The surface this nanobody covers on its target, an NFACT RNA-binding domain-containing protein, is made of several strands, neighbouring loops and a little helix. All structures and binding outcomes here are computed, and none comes from an assay.

Target: MKIVTRDFDSIDTIIEYKVGTNAQENHNIIDAADPEDIWFHISGCSSCHVICKIPENINDKKILQKIAKQGAVICKANSKYKSYKNVQIDYTKIKNVTKLQTPGSVTVTNLKSVFI

Starting binder: DVQLVESGGGLVNPGGSLRLSCAASGRISSIRAMGWFRQAPGKEREFVVAISGGGLIDDAVSLEGRFTISRDNAKNTVYLQINSLRPEDTAVYYCASIDRRYYISDFGPSDVSYWGQGTLVTVSS

The predicted pose of the binder on its target:
Amino acid sequence: MKIVTRDFDSIDTIIEYKVGTNAQENHNIIDAADPEDIWFHISGCSSCHVICKIPENINDKKILQKIAKQGAVICKANSKYKSYKNVQIDYTKIKNVTKLQTPGSVTVTNLKSVFI
Amino acid sequence: DVQLVESGGGLVNPGGSLRLSCAASGRISSIRAMGWFRQAPGKEREFVVAISGGGLIDDAVSLEGRFTISRDNAKNTVYLQINSLRPEDTAVYYCASIDRRYYISDFGPSDVSYWGQGTLVTVSS
């Protein structure tokens, strides 16, 4: 498991992003996550899974979008597409993620996307 | 349901090239990615290459870049260009589609939602 932090000065908060480094670890970080944590993955490709915890007191949509954008940046940066443009990163809450039998495979509902 | 129909397989000499096609029909909107697997005699089905709806290509590192995927969205068709063919490339090549709900760490046969019937590629001297 790789841990990446981002400092969000406007809210005086450091957000921790967990990055799975293999298929089994991608499932392990999902298992350790809370239902309201945010999960990230590249659309349509094999990819690491990225998870971050959103502090309960953060409700501002613009701030939440910035936190989500950084999670997408981290997901892309840890992929073979780090130098590509306009990569679609999908994200949702962990409660919408269901593990499959194959390590590192999931199904997802209720997703959002960002392009970076 | 999604239907996948492959074509373009055949007999080819070593060093030659071949272009496979896979046309998709049915519930096209349910497809997140399309790609190719292959199964050599006596071996398990292995991932070759895939392309996402957004055009991202995910390929198997072990194939040395000799396999190139492209797509024609107007025809809902993906193509596999196989260059510098070798006897070890002899296999049945299967088109595969991944349902839009699926997210994966590594492409494997158990992640595939729909398979084509396969097209045989034979490389001989």

Numbering runs sequentially along each chain, without an antibody scheme. Target residues are labelled as such, and all others are the binder's. Each round is compared with the working design, the best so far.

Q: S52 in CDR2 rests on target G44. Y103 in CDR3 lies against target W39, H41, D90 and V108, hydrogen-bonding to that aspartate. What happens to affinity with S52D/Y103T?

A: Predicted affinity falls sharply, and the starting design stays. No reliable pose emerges. Threonine probably cannot fill the tyrosine's space, though S52D may share the blame.

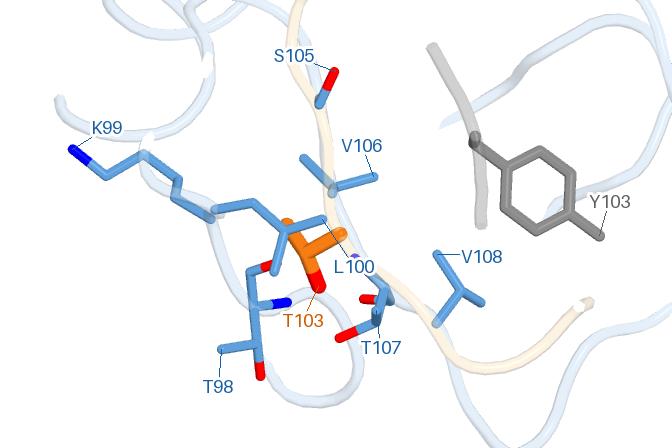
Y103T is overlaid on the earlier pose near target V106, T107 and V108, with the old side chain gray, the new orange and target residues blue. Here and below, any dashes link polar atoms that lie close in one sampled model; the text follows the consensus of the predictions, so the two can differ.

Q: In CDR3, G108 has no steady contact and D111 hydrogen-bonds to target S105. Does G108V/D111V make a weaker binder?

A: Not weaker; it is predicted to be stronger, and both edits enter the working design. V111 trades the hydrogen bond for packing against target T102, which V108 grazes. Nonpolar contact with that threonine may outweigh contacts lost at A33, D58 and R101.

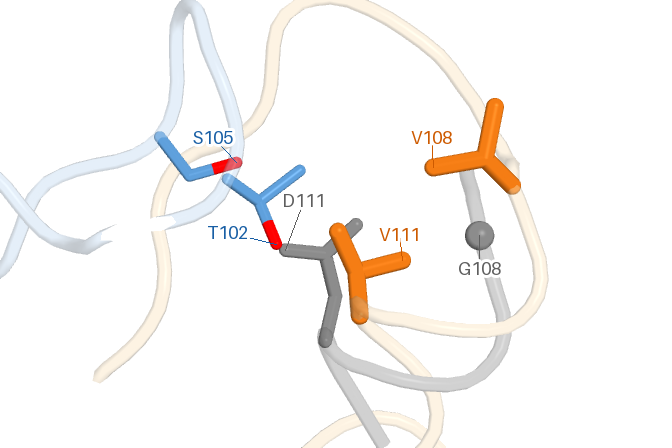
G108V/D111V beside target T102 and S105.

Q: L56 in CDR2 nestles among target C45, Y81, Y84 and V87, while R101 in CDR3 skims target V106 to V108. Does the L56Y/R101H variant hold on more tightly?

A: Seemingly not; its modelled grip loosens, and the edits are dropped. Y56 keeps leucine's partners and adds a hydrogen bond to the target Q88 backbone, while H101 remains peripheral. The contacts do not explain the loss.

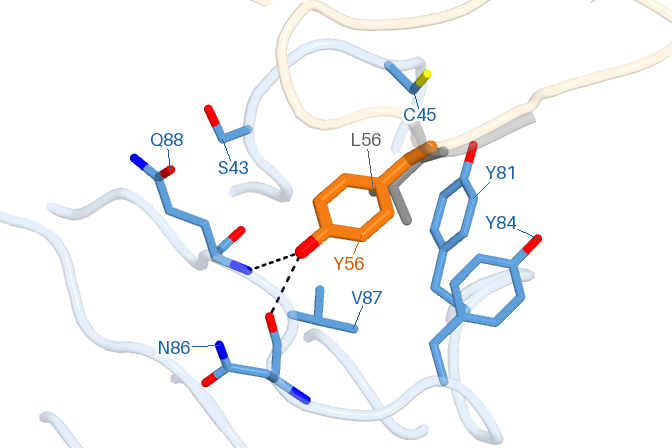
L56Y among target C45, Y81, Y84, V87 and Q88.

Q: In CDR2, D58 hydrogen-bonds to target S46 and forms a salt bridge with target K80, which D59 brushes. How would D58S/D59Q change engagement?

A: It greatly weakens predicted engagement and is not kept. The binder cannot be placed with confidence. Removing both negative charges beside a lysine may be the cause.

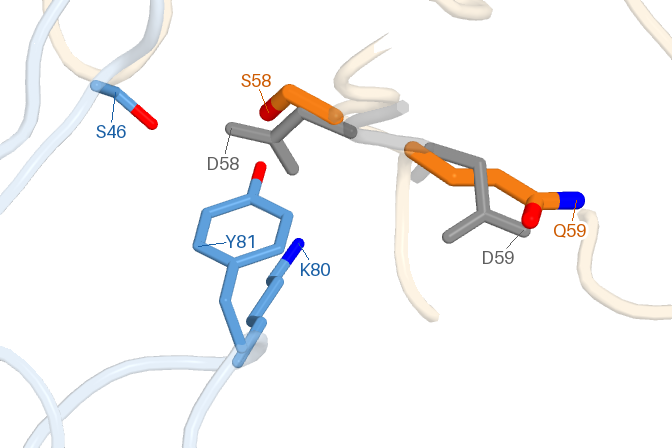
D58S/D59Q overlaid on the earlier pose near target S46, K80 and Y81.

Q: With D58 holding target S46 and K80, and R101 skimming the strand around target T107, what happens to affinity with D58Y/R101K?

A: Computed affinity drops steeply, so the working design stands. Again there is no dependable pose. Lysine preserves the charge at 101, making the bulky, neutral tyrosine the likelier culprit.

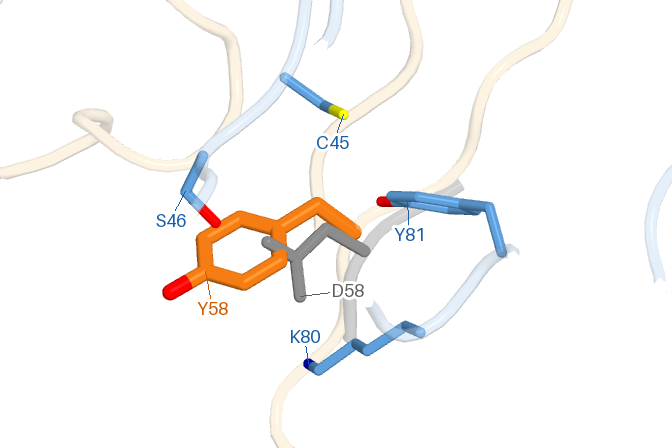
D58Y overlaid on the earlier pose near target C45, S46, K80 and Y81.

Q: L56 touches target C45, Y81, Y84 and V87, whereas R101 makes only glancing contact. Does L56I/R101W weaken the binder?

A: Yes, it is predicted to be weaker, and neither edit stays. W101 gains a backbone hydrogen bond with target V108, but I56 loses target V87, and D58 shifts its packing from target K80 to target C45. Isoleucine, branching nearer the backbone, may fit this hydrophobic patch less well.

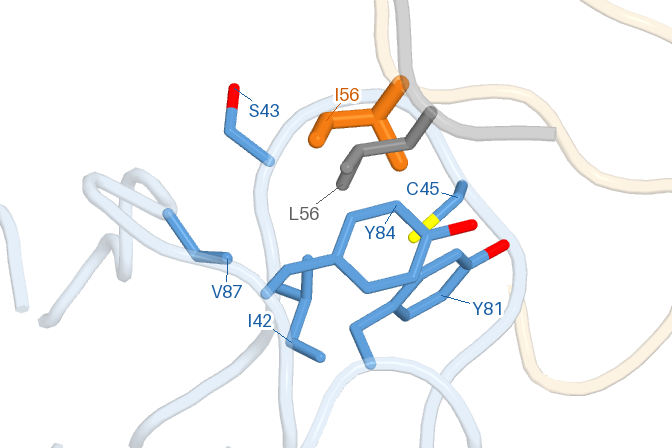
L56I among target C45, Y81, Y84 and V87.

Q: In CDR3, I104 leans on target S46 while its backbone bonds to target H41 and S47. D106 grazes target A23 and S46. Does I104F/D106E hold on more tightly?

A: Seemingly not; its predicted grip stays similar, and the working design is unchanged. F104 additionally reaches target C45, and E106 stays marginal. A33, D58 and R101 regain contacts while V111 leaves target T102, so gains and losses may cancel.

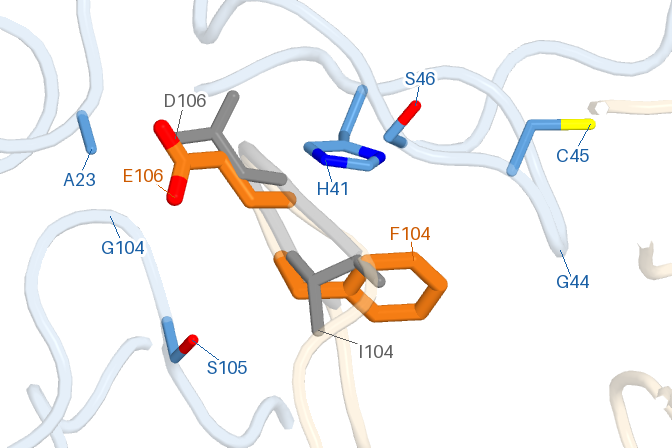
I104F/D106E near target A23, H41, C45 and S46.

Q: The backbone of I57 in CDR2 hydrogen-bonds to target Y81, and Y103 bonds to target D90. How would I57F/Y103F change engagement?

A: Modelled engagement weakens greatly, and the pair is discarded. F103 preserves the ring's packing but has no hydroxyl for target D90. F57 lies against target Y81 and Y84 without the backbone bond. Either missing bond could matter.

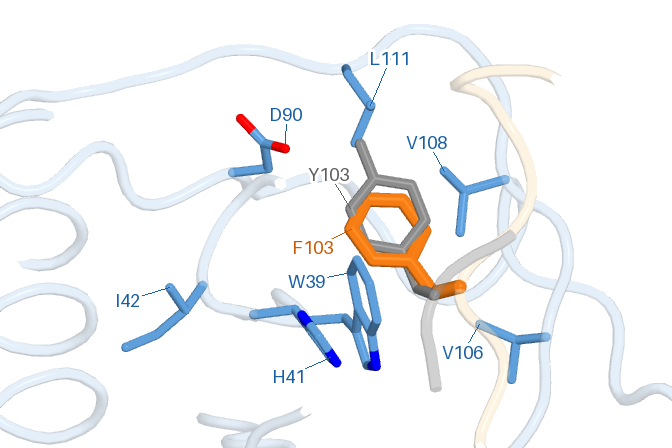
Y103F among target W39, H41, D90, V108 and L111.

Q: D58 engages target S46 and K80, and F107 in CDR3 covers target C45 and S46. What happens to affinity with D58T/F107N?

A: Predicted affinity holds about steady, and the edits are not adopted. T58 hydrogen-bonds to target Y81, and N107 to target S46. These bonds may compensate for the salt bridge, which appears replaceable.

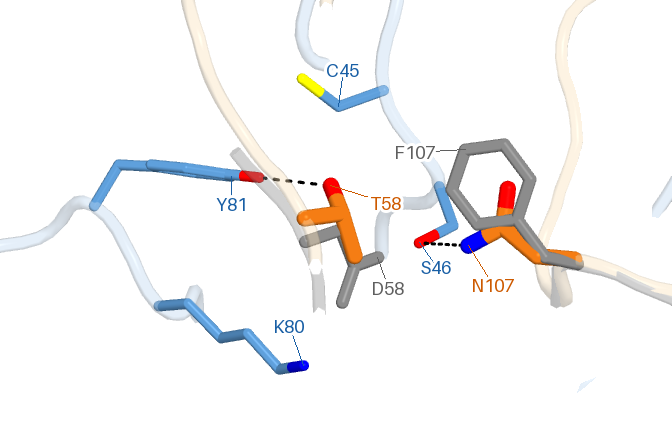
D58T/F107N beside target C45, S46, K80 and Y81.

Q: L56 occupies the patch around target Y84. S105 in CDR3 sits against target A23 and hydrogen-bonds to target N26, H49 and G104. Does L56S/S105D make a weaker binder?

A: Yes, far weaker in the prediction, and it is set aside. No convincing pose is found. Serine probably leaves the hydrophobic patch uncovered, and aspartate may force a charge into a snug site.

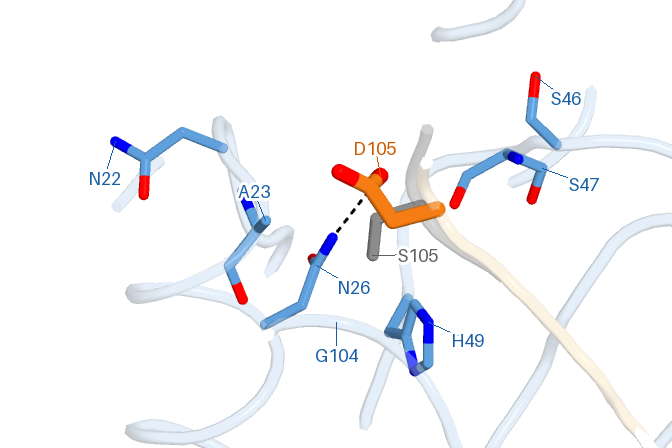
S105D near target A23, N26, H49 and G104.

Q: S52 rests on target G44, and binder V108 just reaches target T102. Does S52H/V108N tighten the hold?

A: Seemingly not; the computed grip loosens greatly, and neither edit is kept. H52 adds contact with target C45 and a hydrogen bond to the target S43 backbone, while N108 still grazes target T102. These contacts leave the decline unexplained.

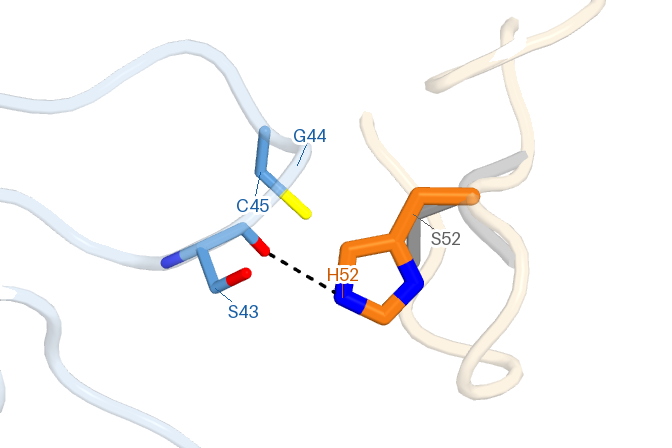
S52H beside target S43, G44 and C45.

Q: R101 skims target V106 to V108, and the I104 side chain meets target S46. How would R101N/I104F change engagement?

A: It strengthens predicted engagement and becomes the working design. N101 pairs backbone to backbone with target V108, and F104 extends to target C45. Since I104F brings no gain alongside D106E, asparagine or the combination may matter, though the two variants make similar contacts.

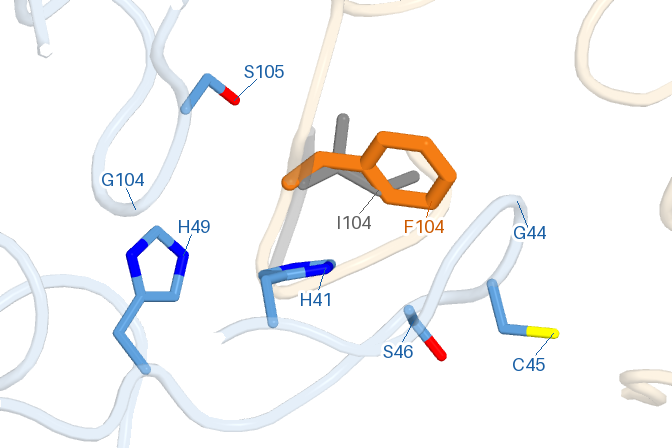
I104F near target H41, G44, C45 and S46.

Q: Y102 in CDR3 lies against target L100 and T107, and binder V108 brushes target T102. What happens to affinity with Y102V/V108L?

A: Predicted affinity rises, and both edits are carried forward. V102 only grazes target V106 and T107, L108 stays marginal, and F107 loses its packing against target C45 and S46. The contacts offer no reason for the gain.

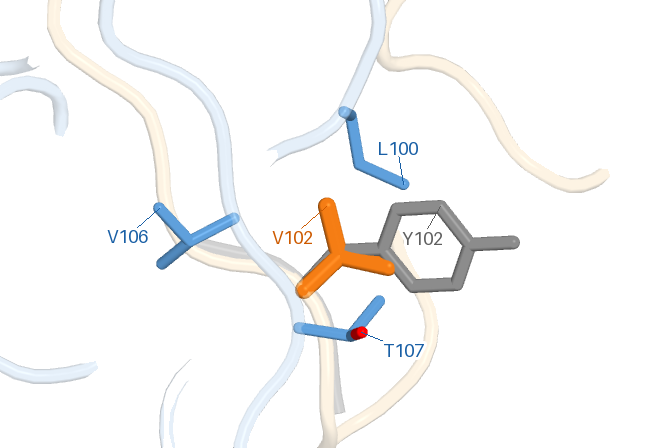
Y102V beside target L100, V106 and T107.

Q: L56 spans target C45, Y81, Y84 and V87, and F104 covers target C45 and S46. Does L56P/F104I weaken the binder?

A: Yes, it is predicted to be much weaker, so the working design stands. P56 loses target V87, and I104 loses target C45. Reduced packing and proline's constraint on the loop are both plausible causes.

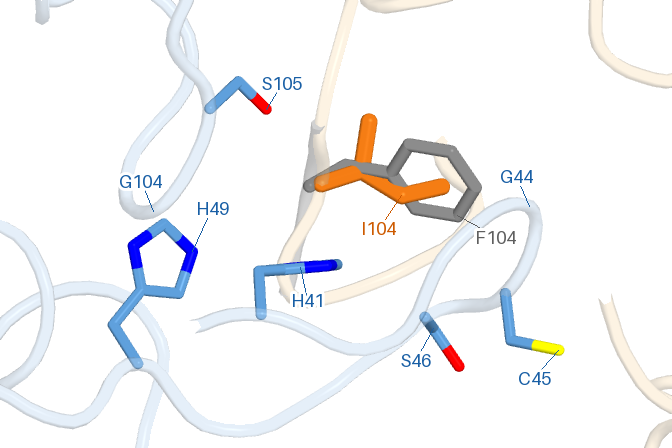
F104I near target H41, G44, C45 and S46.

Q: S52 touches target G44, and Y103 bonds to target D90 amid target W39, H41, V108 and L111. Does S52H/Y103E hold on more tightly?

A: Seemingly not; its modelled grip loosens, and the edits are dropped. H52 hydrogen-bonds to target S43. E103 bonds to target H41 and G44, but loses target L111 and brings a negative charge close to target D90. Repulsion may hurt, with the new bonds perhaps softening the loss.

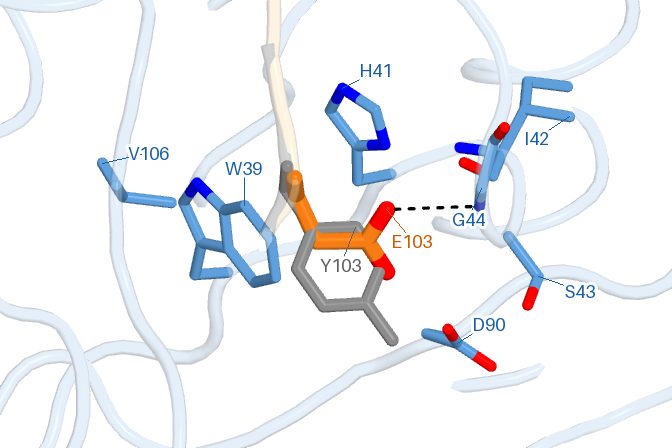
Y103E among target W39, H41, G44 and D90.

The best design overall carries R101N/Y102V/I104F/G108L/D111V. It has a confidently modelled interface and is predicted to bind far better than the start.

Final binder: DVQLVESGGGLVNPGGSLRLSCAASGRISSIRAMGWFRQAPGKEREFVVAISGGGLIDDAVSLEGRFTISRDNAKNTVYLQINSLRPEDTAVYYCASIDRNVYFSDFLPSVVSYWGQGTLVTVSS

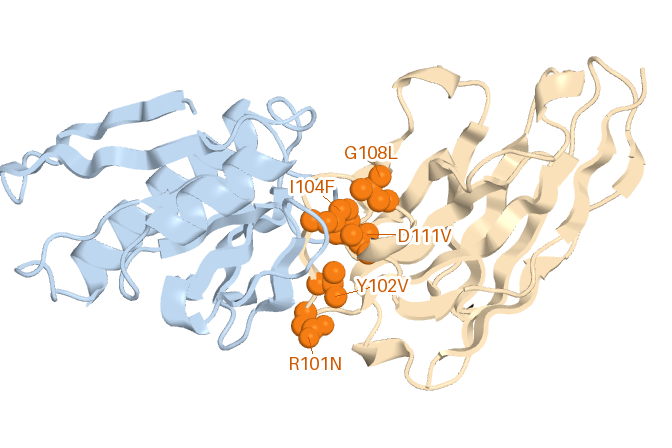
The final complex, with the target pale blue, the binder pale orange and side chains that differ from the start as orange spheres.

Because the edits come in pairs, preferences at single positions are inferences. In CDR3, the predictions favor tyrosine at 103, with its ring against target W39 and H41 and its hydroxyl at target D90, which also forms a salt bridge with binder R32. They favor a small, neutral serine at 105 and backbone hydrogen bonds from 101 and 103 to 105. Gains accompany asparagine at 101 with phenylalanine at 104, and aliphatic side chains at 102, 108 and 111.

In CDR2, the predictions favor serine at 52, leucine at 56 reaching target V87, the backbone bond from I57, and aspartate at 58, although threonine there does about as well when paired with N107. They argue against replacing L56 or Y103, putting bulk or charge at 52, charging 105, or removing both acidic residues beside target K80.